User: The target is an ArnR1-like winged helix-turn-helix domain-containing protein from Nitrososphaerota.

Target: MKNLTDEGIRNIILKEFYKRSKVKSENPKLHMYNFPELKEINNERIFENIKYLINENLVRGGIDQGENESFPWISRLTPLGIKLVEDEK

Starting minibinder: SERARERFIERLLRRLERAAEEYPDSPDLEGYAAGVAWLASRGVLSEELGRAIIRRLERLLERARRAA

Predicted structure:
Amino acid sequence: MKNLTDEGIRNIILKEFYKRSKVKSENPKLHMYNFPELKEINNERIFENIKYLINENLVRGGIDQGENESFPWISRLTPLGIKLVEDEK
Amino acid sequence: SERARERFIERLLRRLERAAEEYPDSPDLEGYAAGVAWLASRGVLSEELGRAIIRRLERLLERARRAA
Repeated sequence: MKNLTDEGIRNIILKEFYKRSKVKSENPKLHMYNFPELKEINNERIFENIKYLINENLVRGGIDQGENESFPWISRLTPLGIKLVEDEK
Repeated sequence: SERARERFIERLLRRLERAAEEYPDSPDLEGYAAGVAWLASRGVLSEELGRAIIRRLERLLERARRAA
């Protein structure tokens, strides 16, 4: 079991979306944002790292605000995010 | 709390429904919906409620695809 830094968490998120971008779904099923490598990481830490990726223009998405929580969401990697994943291999 | 999370998700669902009606071919719809589904599955909600929300999201996406 690995101790994960914030950078490690962000890399896992980027790689998962990269992998998903290569696969076409034949059925209209929601692709899970399940990150098996992150299941022990609390939601708040994951959400903060998604916000970081949005703010750094590595993913396309948005941040919706609630009364007591925010909801960051990702639609796709940006071209910069794709390049980063491809270069880091 | 469960009630606070449920109210937040209902607000997100309403936003998604408006976006799907106005922009049914937007690539953001699926990403947003997947995020809401994840929130519903990892929060304080019961598994029954979480699954119901996921089914509603899938039906919403299917309707949007037909309308696009």

All structures and binding outcomes here are predictions, with no affinity measurements behind them.

What do the binder mutations F8H and R11L do?

Expert: Predicted affinity falls. In helix 1, F8 rests against target Q65, G66, E69 and F71, while R11 hydrogen-bonds to Q65's backbone. Histidine is more polar, and leucine cannot make that bond. The candidate has no reliable pose, so these explanations are inferences. The parent, meaning the best design so far, is unchanged.

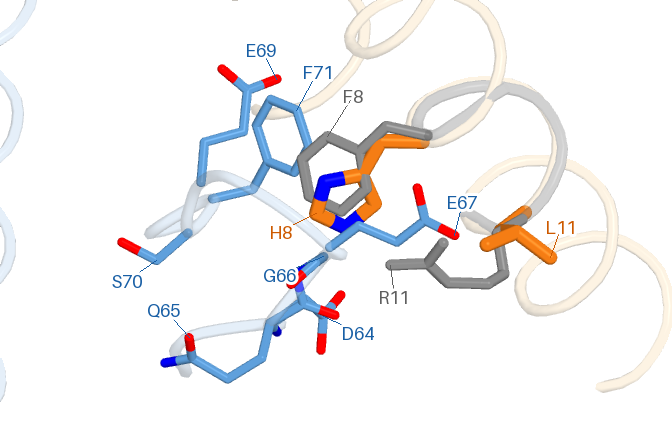
F8H and R11L near target Q65, E69 and F71, with old side chains gray, new ones orange and target residues blue. Throughout, dashed lines are the polar contacts of just the one model drawn; the description keeps to bonds found in a majority of the models.

User: What about G31L with E62N?

Expert: The predicted effect is negative. G31 in helix 2 grazes target Y33, W73, I74 and S75, probably leaving little room for leucine. Binder E62 has no stable contact.

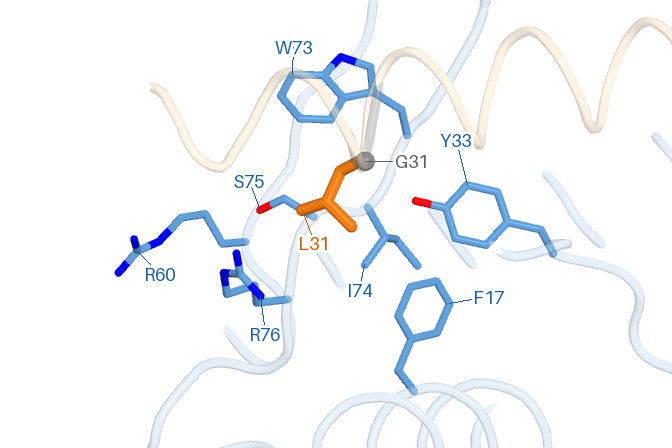
G31L overlaid on the parent's pose, near target Y33 and W73.

User: And V36I with A40V?

Expert: This candidate is expected to be a weaker binder. In helix 2, V36 touches target F71, while A40 makes no steady contact. An additional beta-branched residue might strain the helix.

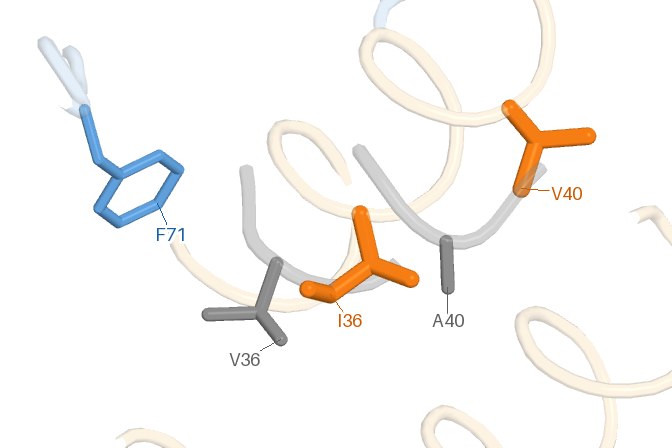
V36I and A40V on the parent's pose, with target F71.

User: How do L12N, W38V and R42Y fare?

Expert: Binding is less likely, by the model. Binder L12 meets target D64 and F71, W38 covers target Y33, I46 and F47, and R42 hydrogen-bonds to target I41 and N43. The mutations probably sacrifice both hydrophobic and polar contacts.

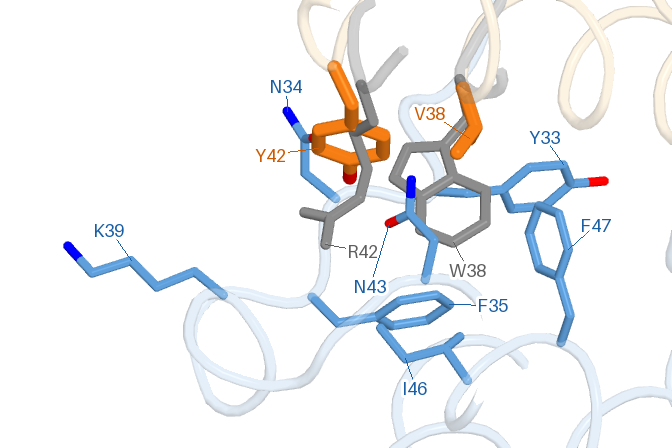
R42Y and W38V on the parent's pose, near target Y33, N43 and F47.

User: What about V36I, V44E and S46P?

Expert: Predicted affinity rises, making this the parent. I36 touches target F71 as valine did, and binder loop positions 44 and 46 have no steady contacts before or after, so the contacts don't explain the gain. Isoleucine appears tolerated, casting suspicion on A40V earlier.

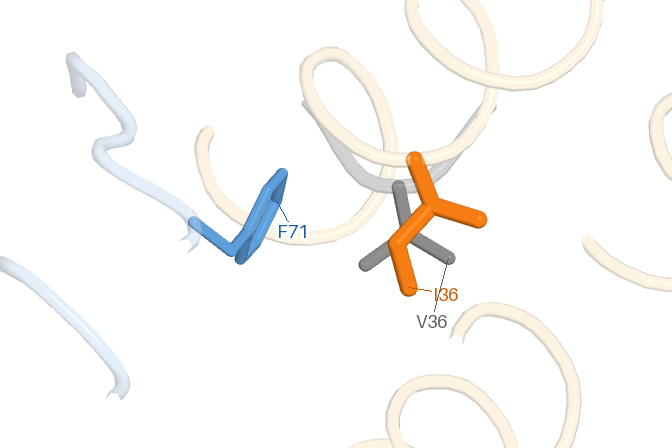
V36I beside target F71.

User: And R5Y with Y32I?

Expert: The predicted effect is negative, so the parent stays. Binder R5 forms a salt bridge with target E69, and Y32 lies against target F71 and W73 while hydrogen-bonding to D64. Losing the charge, ring or hydroxyl could each matter.

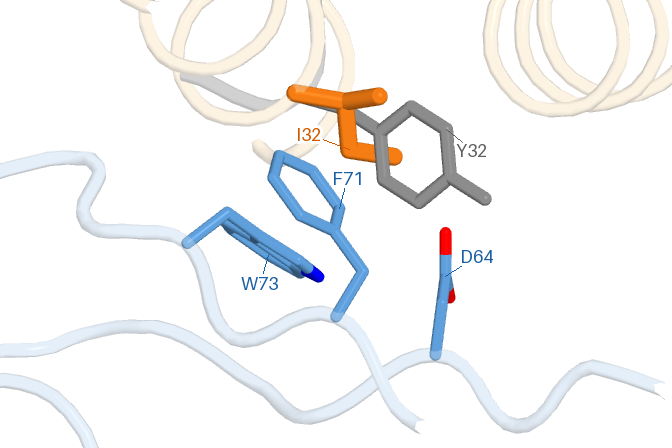
Y32I beside target D64, F71 and W73.

User: What do A33L and W38M do?

Expert: Predicted affinity falls sharply. Methionine probably cannot replace tryptophan's broad ring over target Y33, I46 and F47. Binder A33 only brushes target L30, and leucine may crowd that spot.

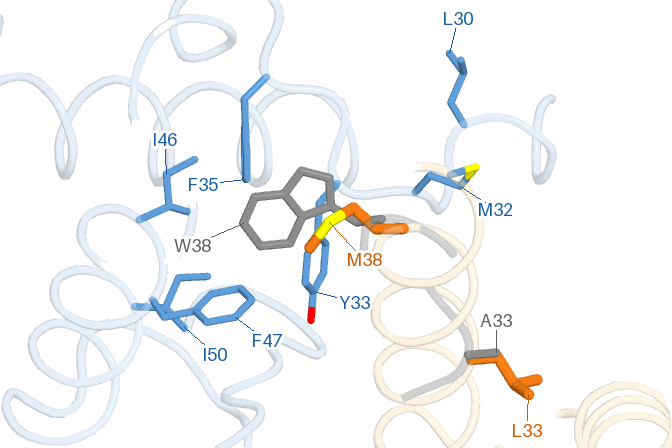
W38M and A33L near target L30, Y33, I46 and F47.

User: How about R5Q, R15A and L57E?

Expert: A much weaker binder is expected. Neutral replacements cannot keep helix 1's salt bridges to target E69 and D64, and L57E puts a charge in helix 3 near the target's hydrophobic L30.

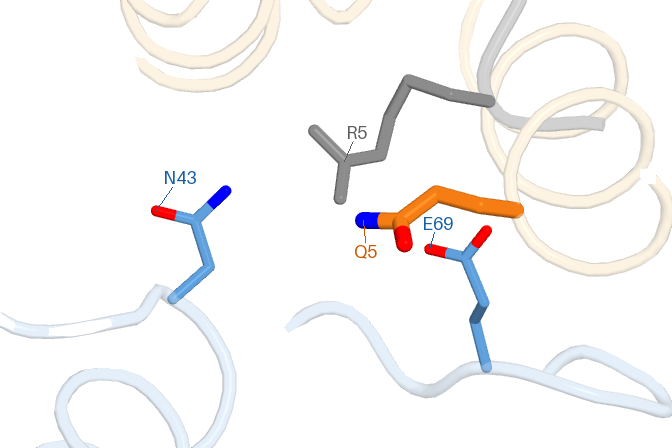
R5Q on the parent's pose, with target N43 and E69.

User: And L12R, G31Q and A34M?

Expert: By the model, this candidate is far less likely to bind. Arginine may spoil L12's fit against target D64 and F71. The other mutations add bulk where small residues face the target, G31 near W73 and A34 against M32.

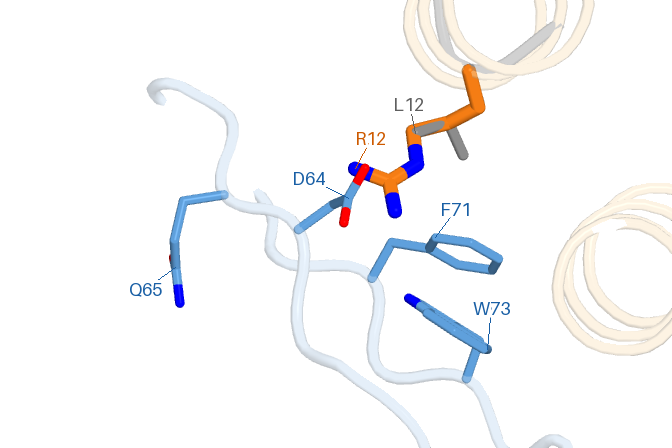
L12R on the parent's pose, near target D64 and F71.

User: What happens with R11D, A33S and L61R?

Expert: The predicted effect is strongly negative. Binder L61 leans on target L30 and A33 skims it, so polar replacements may disrupt that patch. R11 sits lightly against target G66, in an acidic stretch that could repel aspartate.

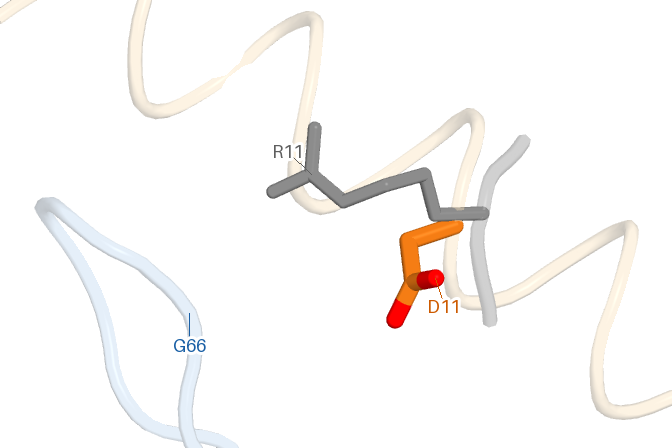
R11D on the parent's pose, beside target G66.

User: What about G31V with A34Y?

Expert: Predicted affinity falls steeply. G31 lies close to the target's W73 to S75 strand, and A34 meets target M32. Larger side chains plausibly hold helix 2 away from the surface.

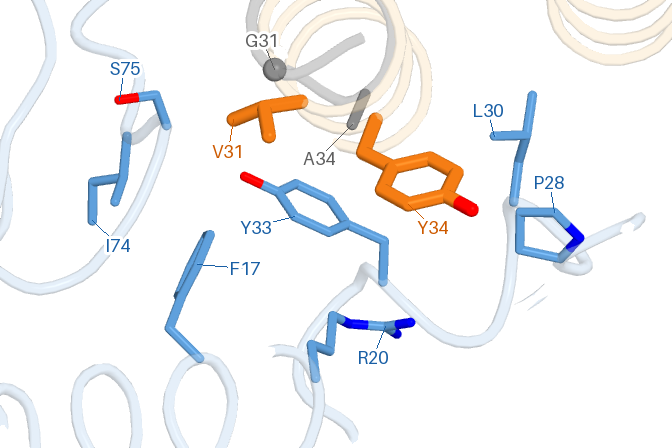
A34Y and G31V near target L30, Y33, I74 and S75.

User: What do F8R and R15M do?

Expert: Binding becomes far less likely, by the model. In the parent, F8 nestles against target G66, E69, S70 and F71, and R15 forms a salt bridge with target D64. A flexible, charged arginine probably fills the ring's place poorly, and methionine has no charge to pair with D64.

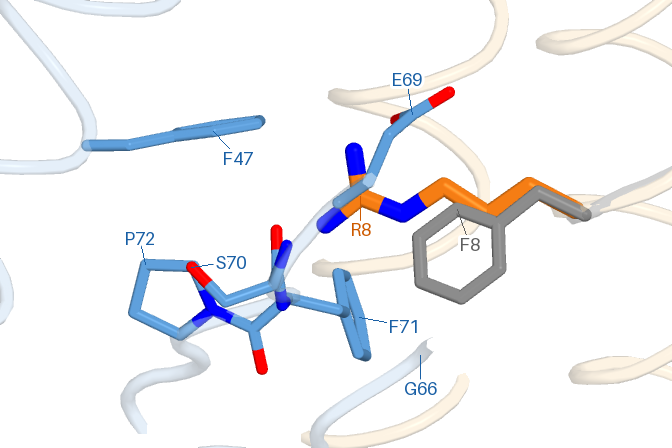
F8R on the parent's pose, near target G66, E69, S70 and F71.

User: And R5Q with G31L?

Expert: This is expected to be a far weaker binder. Glutamine gives up the salt bridge to target E69, and leucine probably crowds the target strand around I74. Position 31 is a recurring suspect, though no candidate has changed it alone.

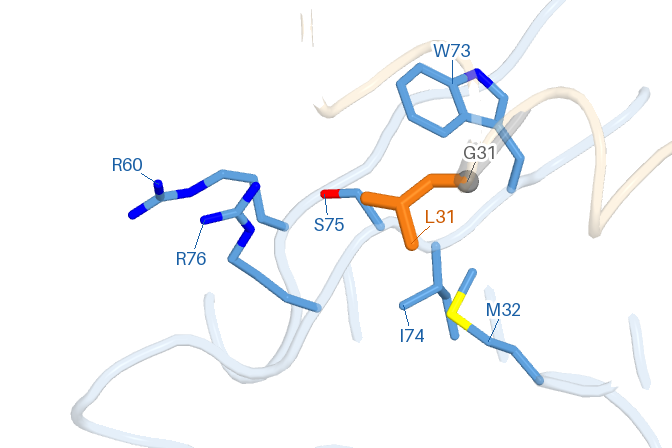
G31L on the parent's pose, near target W73, I74 and S75.

User: How do G35F and L39V fare?

Expert: The model makes binding much less likely. Binder G35 just reaches target Y33 and F71, so a phenyl ring may not fit. Valine may also fall short of target F47, which L39 contacts.

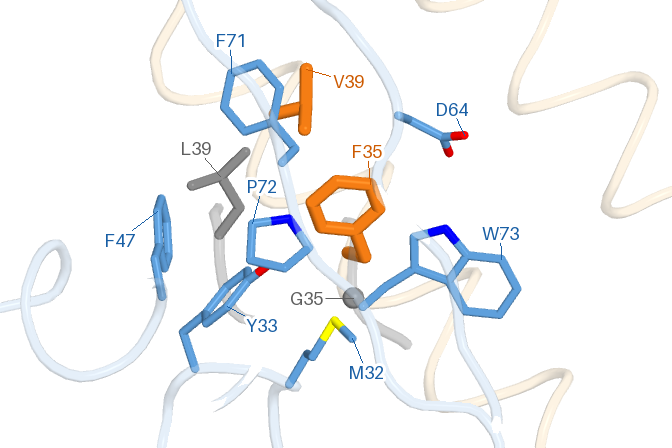
G35F and L39V near target Y33, F47 and F71.

User: What about Y32F with R55A?

Expert: Predicted affinity rises sharply, and this becomes the parent. F32 keeps the ring against target F71 and W73 but loses the hydrogen bond to D64. Position 55, in helix 3, has no steady contact either way. Elsewhere, binder A37 gains contact with target M32, while L39 loses target F47. Neither mutation can be credited alone.

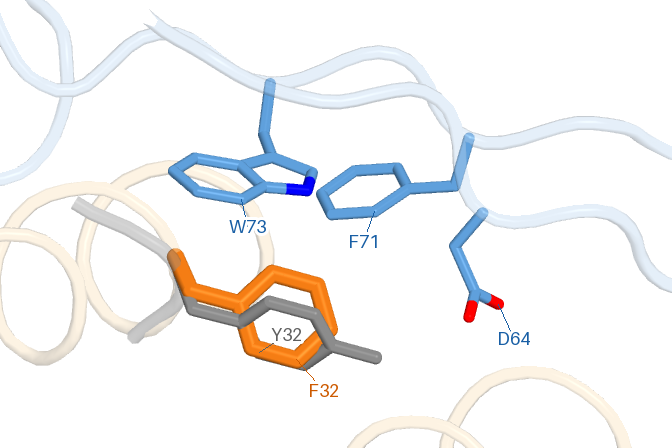
Y32F beside target D64, F71 and W73.

User: And F8L with F32M?

Expert: The predicted effect is strongly negative, leaving the parent in place. Binder F8 contacts target E69 and F71, and F32 contacts target F71 and W73. Both replacements are hydrophobic, suggesting that this aromatic surface favors flat rings in particular.

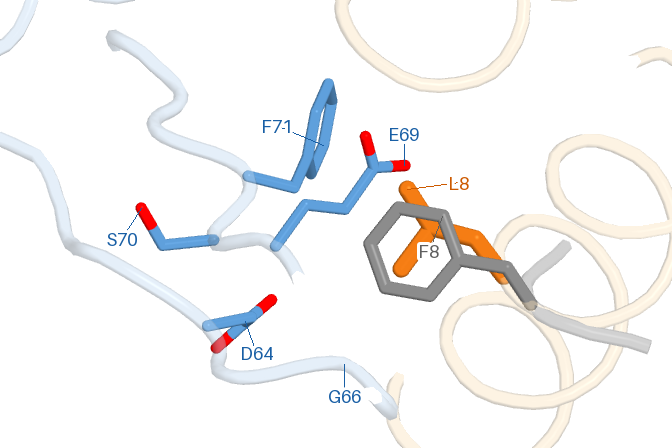
F8L near target E69 and F71.

User: What do F32Y and R51E do?

Expert: A stronger binder is expected, and both mutations pass into the parent. Y32 regains the hydrogen bond to target D64 while staying against F71 and W73, and binder A34 picks up target M32. Position 51 has no stable contact before or after. Since both directions of the swap at 32 accompany gains, the helix 3 mutations may contribute.

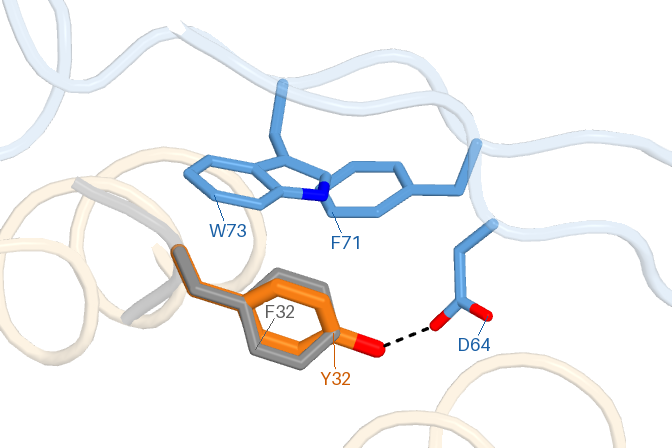
F32Y beside target D64, F71 and W73.

User: How about R11Q, R15P and Y32D?

Expert: Predicted affinity falls a long way. Proline removes R15's salt bridge to target D64 and may kink helix 1. Aspartate replaces the ring on target F71 and W73 with a charge that D64 could repel. Binder R11 only grazes target G66.

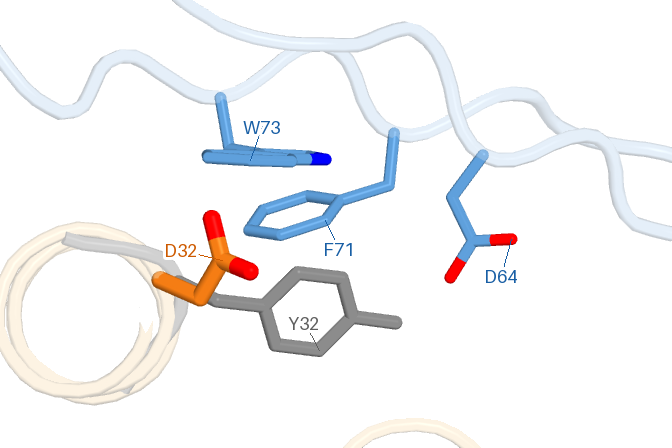
Y32D on the parent's pose, near target D64, F71 and W73.

User: Which design is best overall?

Expert: The one carrying V36I, V44E, S46P, R51E and R55A, with Y32 restored. It has a confidently modelled interface and is expected to bind far more strongly than the start.

Its sequence: SERARERFIERLLRRLERAAEEYPDSPDLEGYAAGIAWLASRGELPEELGEAIIARLERLLERARRAA

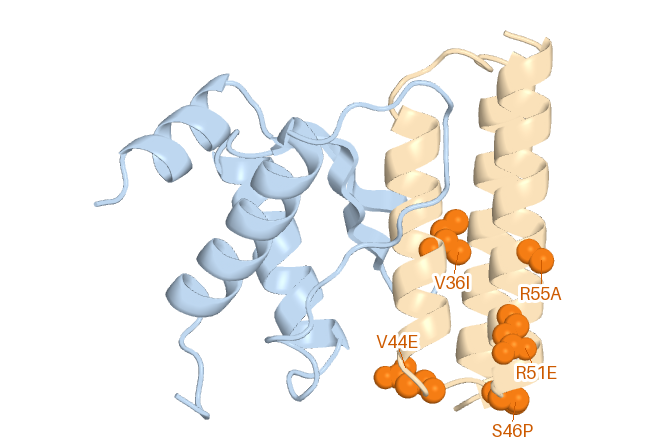
The final complex, with the target pale blue, the binder pale orange and side chains that differ from the start as orange spheres.

User: What does this target want from a binder?

Expert: The predictions favor aromatic rings at binder positions 8 and 32, with hydrophobic L12 and I36, over the target's F71 and W73 patch. They also favor a large ring at 38, where tryptophan covers target Y33, F35, I46 and F47, with binder L39 alongside. In helix 3, I54 meets target M32, and L57 and L61 cover target L30.

Around these, polar residues suit the target: R15 pairs with target D64, D28 with target R60 and S75, and R42 and E44 hydrogen-bond to target N43.

The predictions favor keeping binder G31, A34 and G35 small, and disfavor removing the rings, putting charge into hydrophobic contacts or neutralizing helix 1's arginines. Every candidate combines mutations, so these preferences for single positions remain inferences.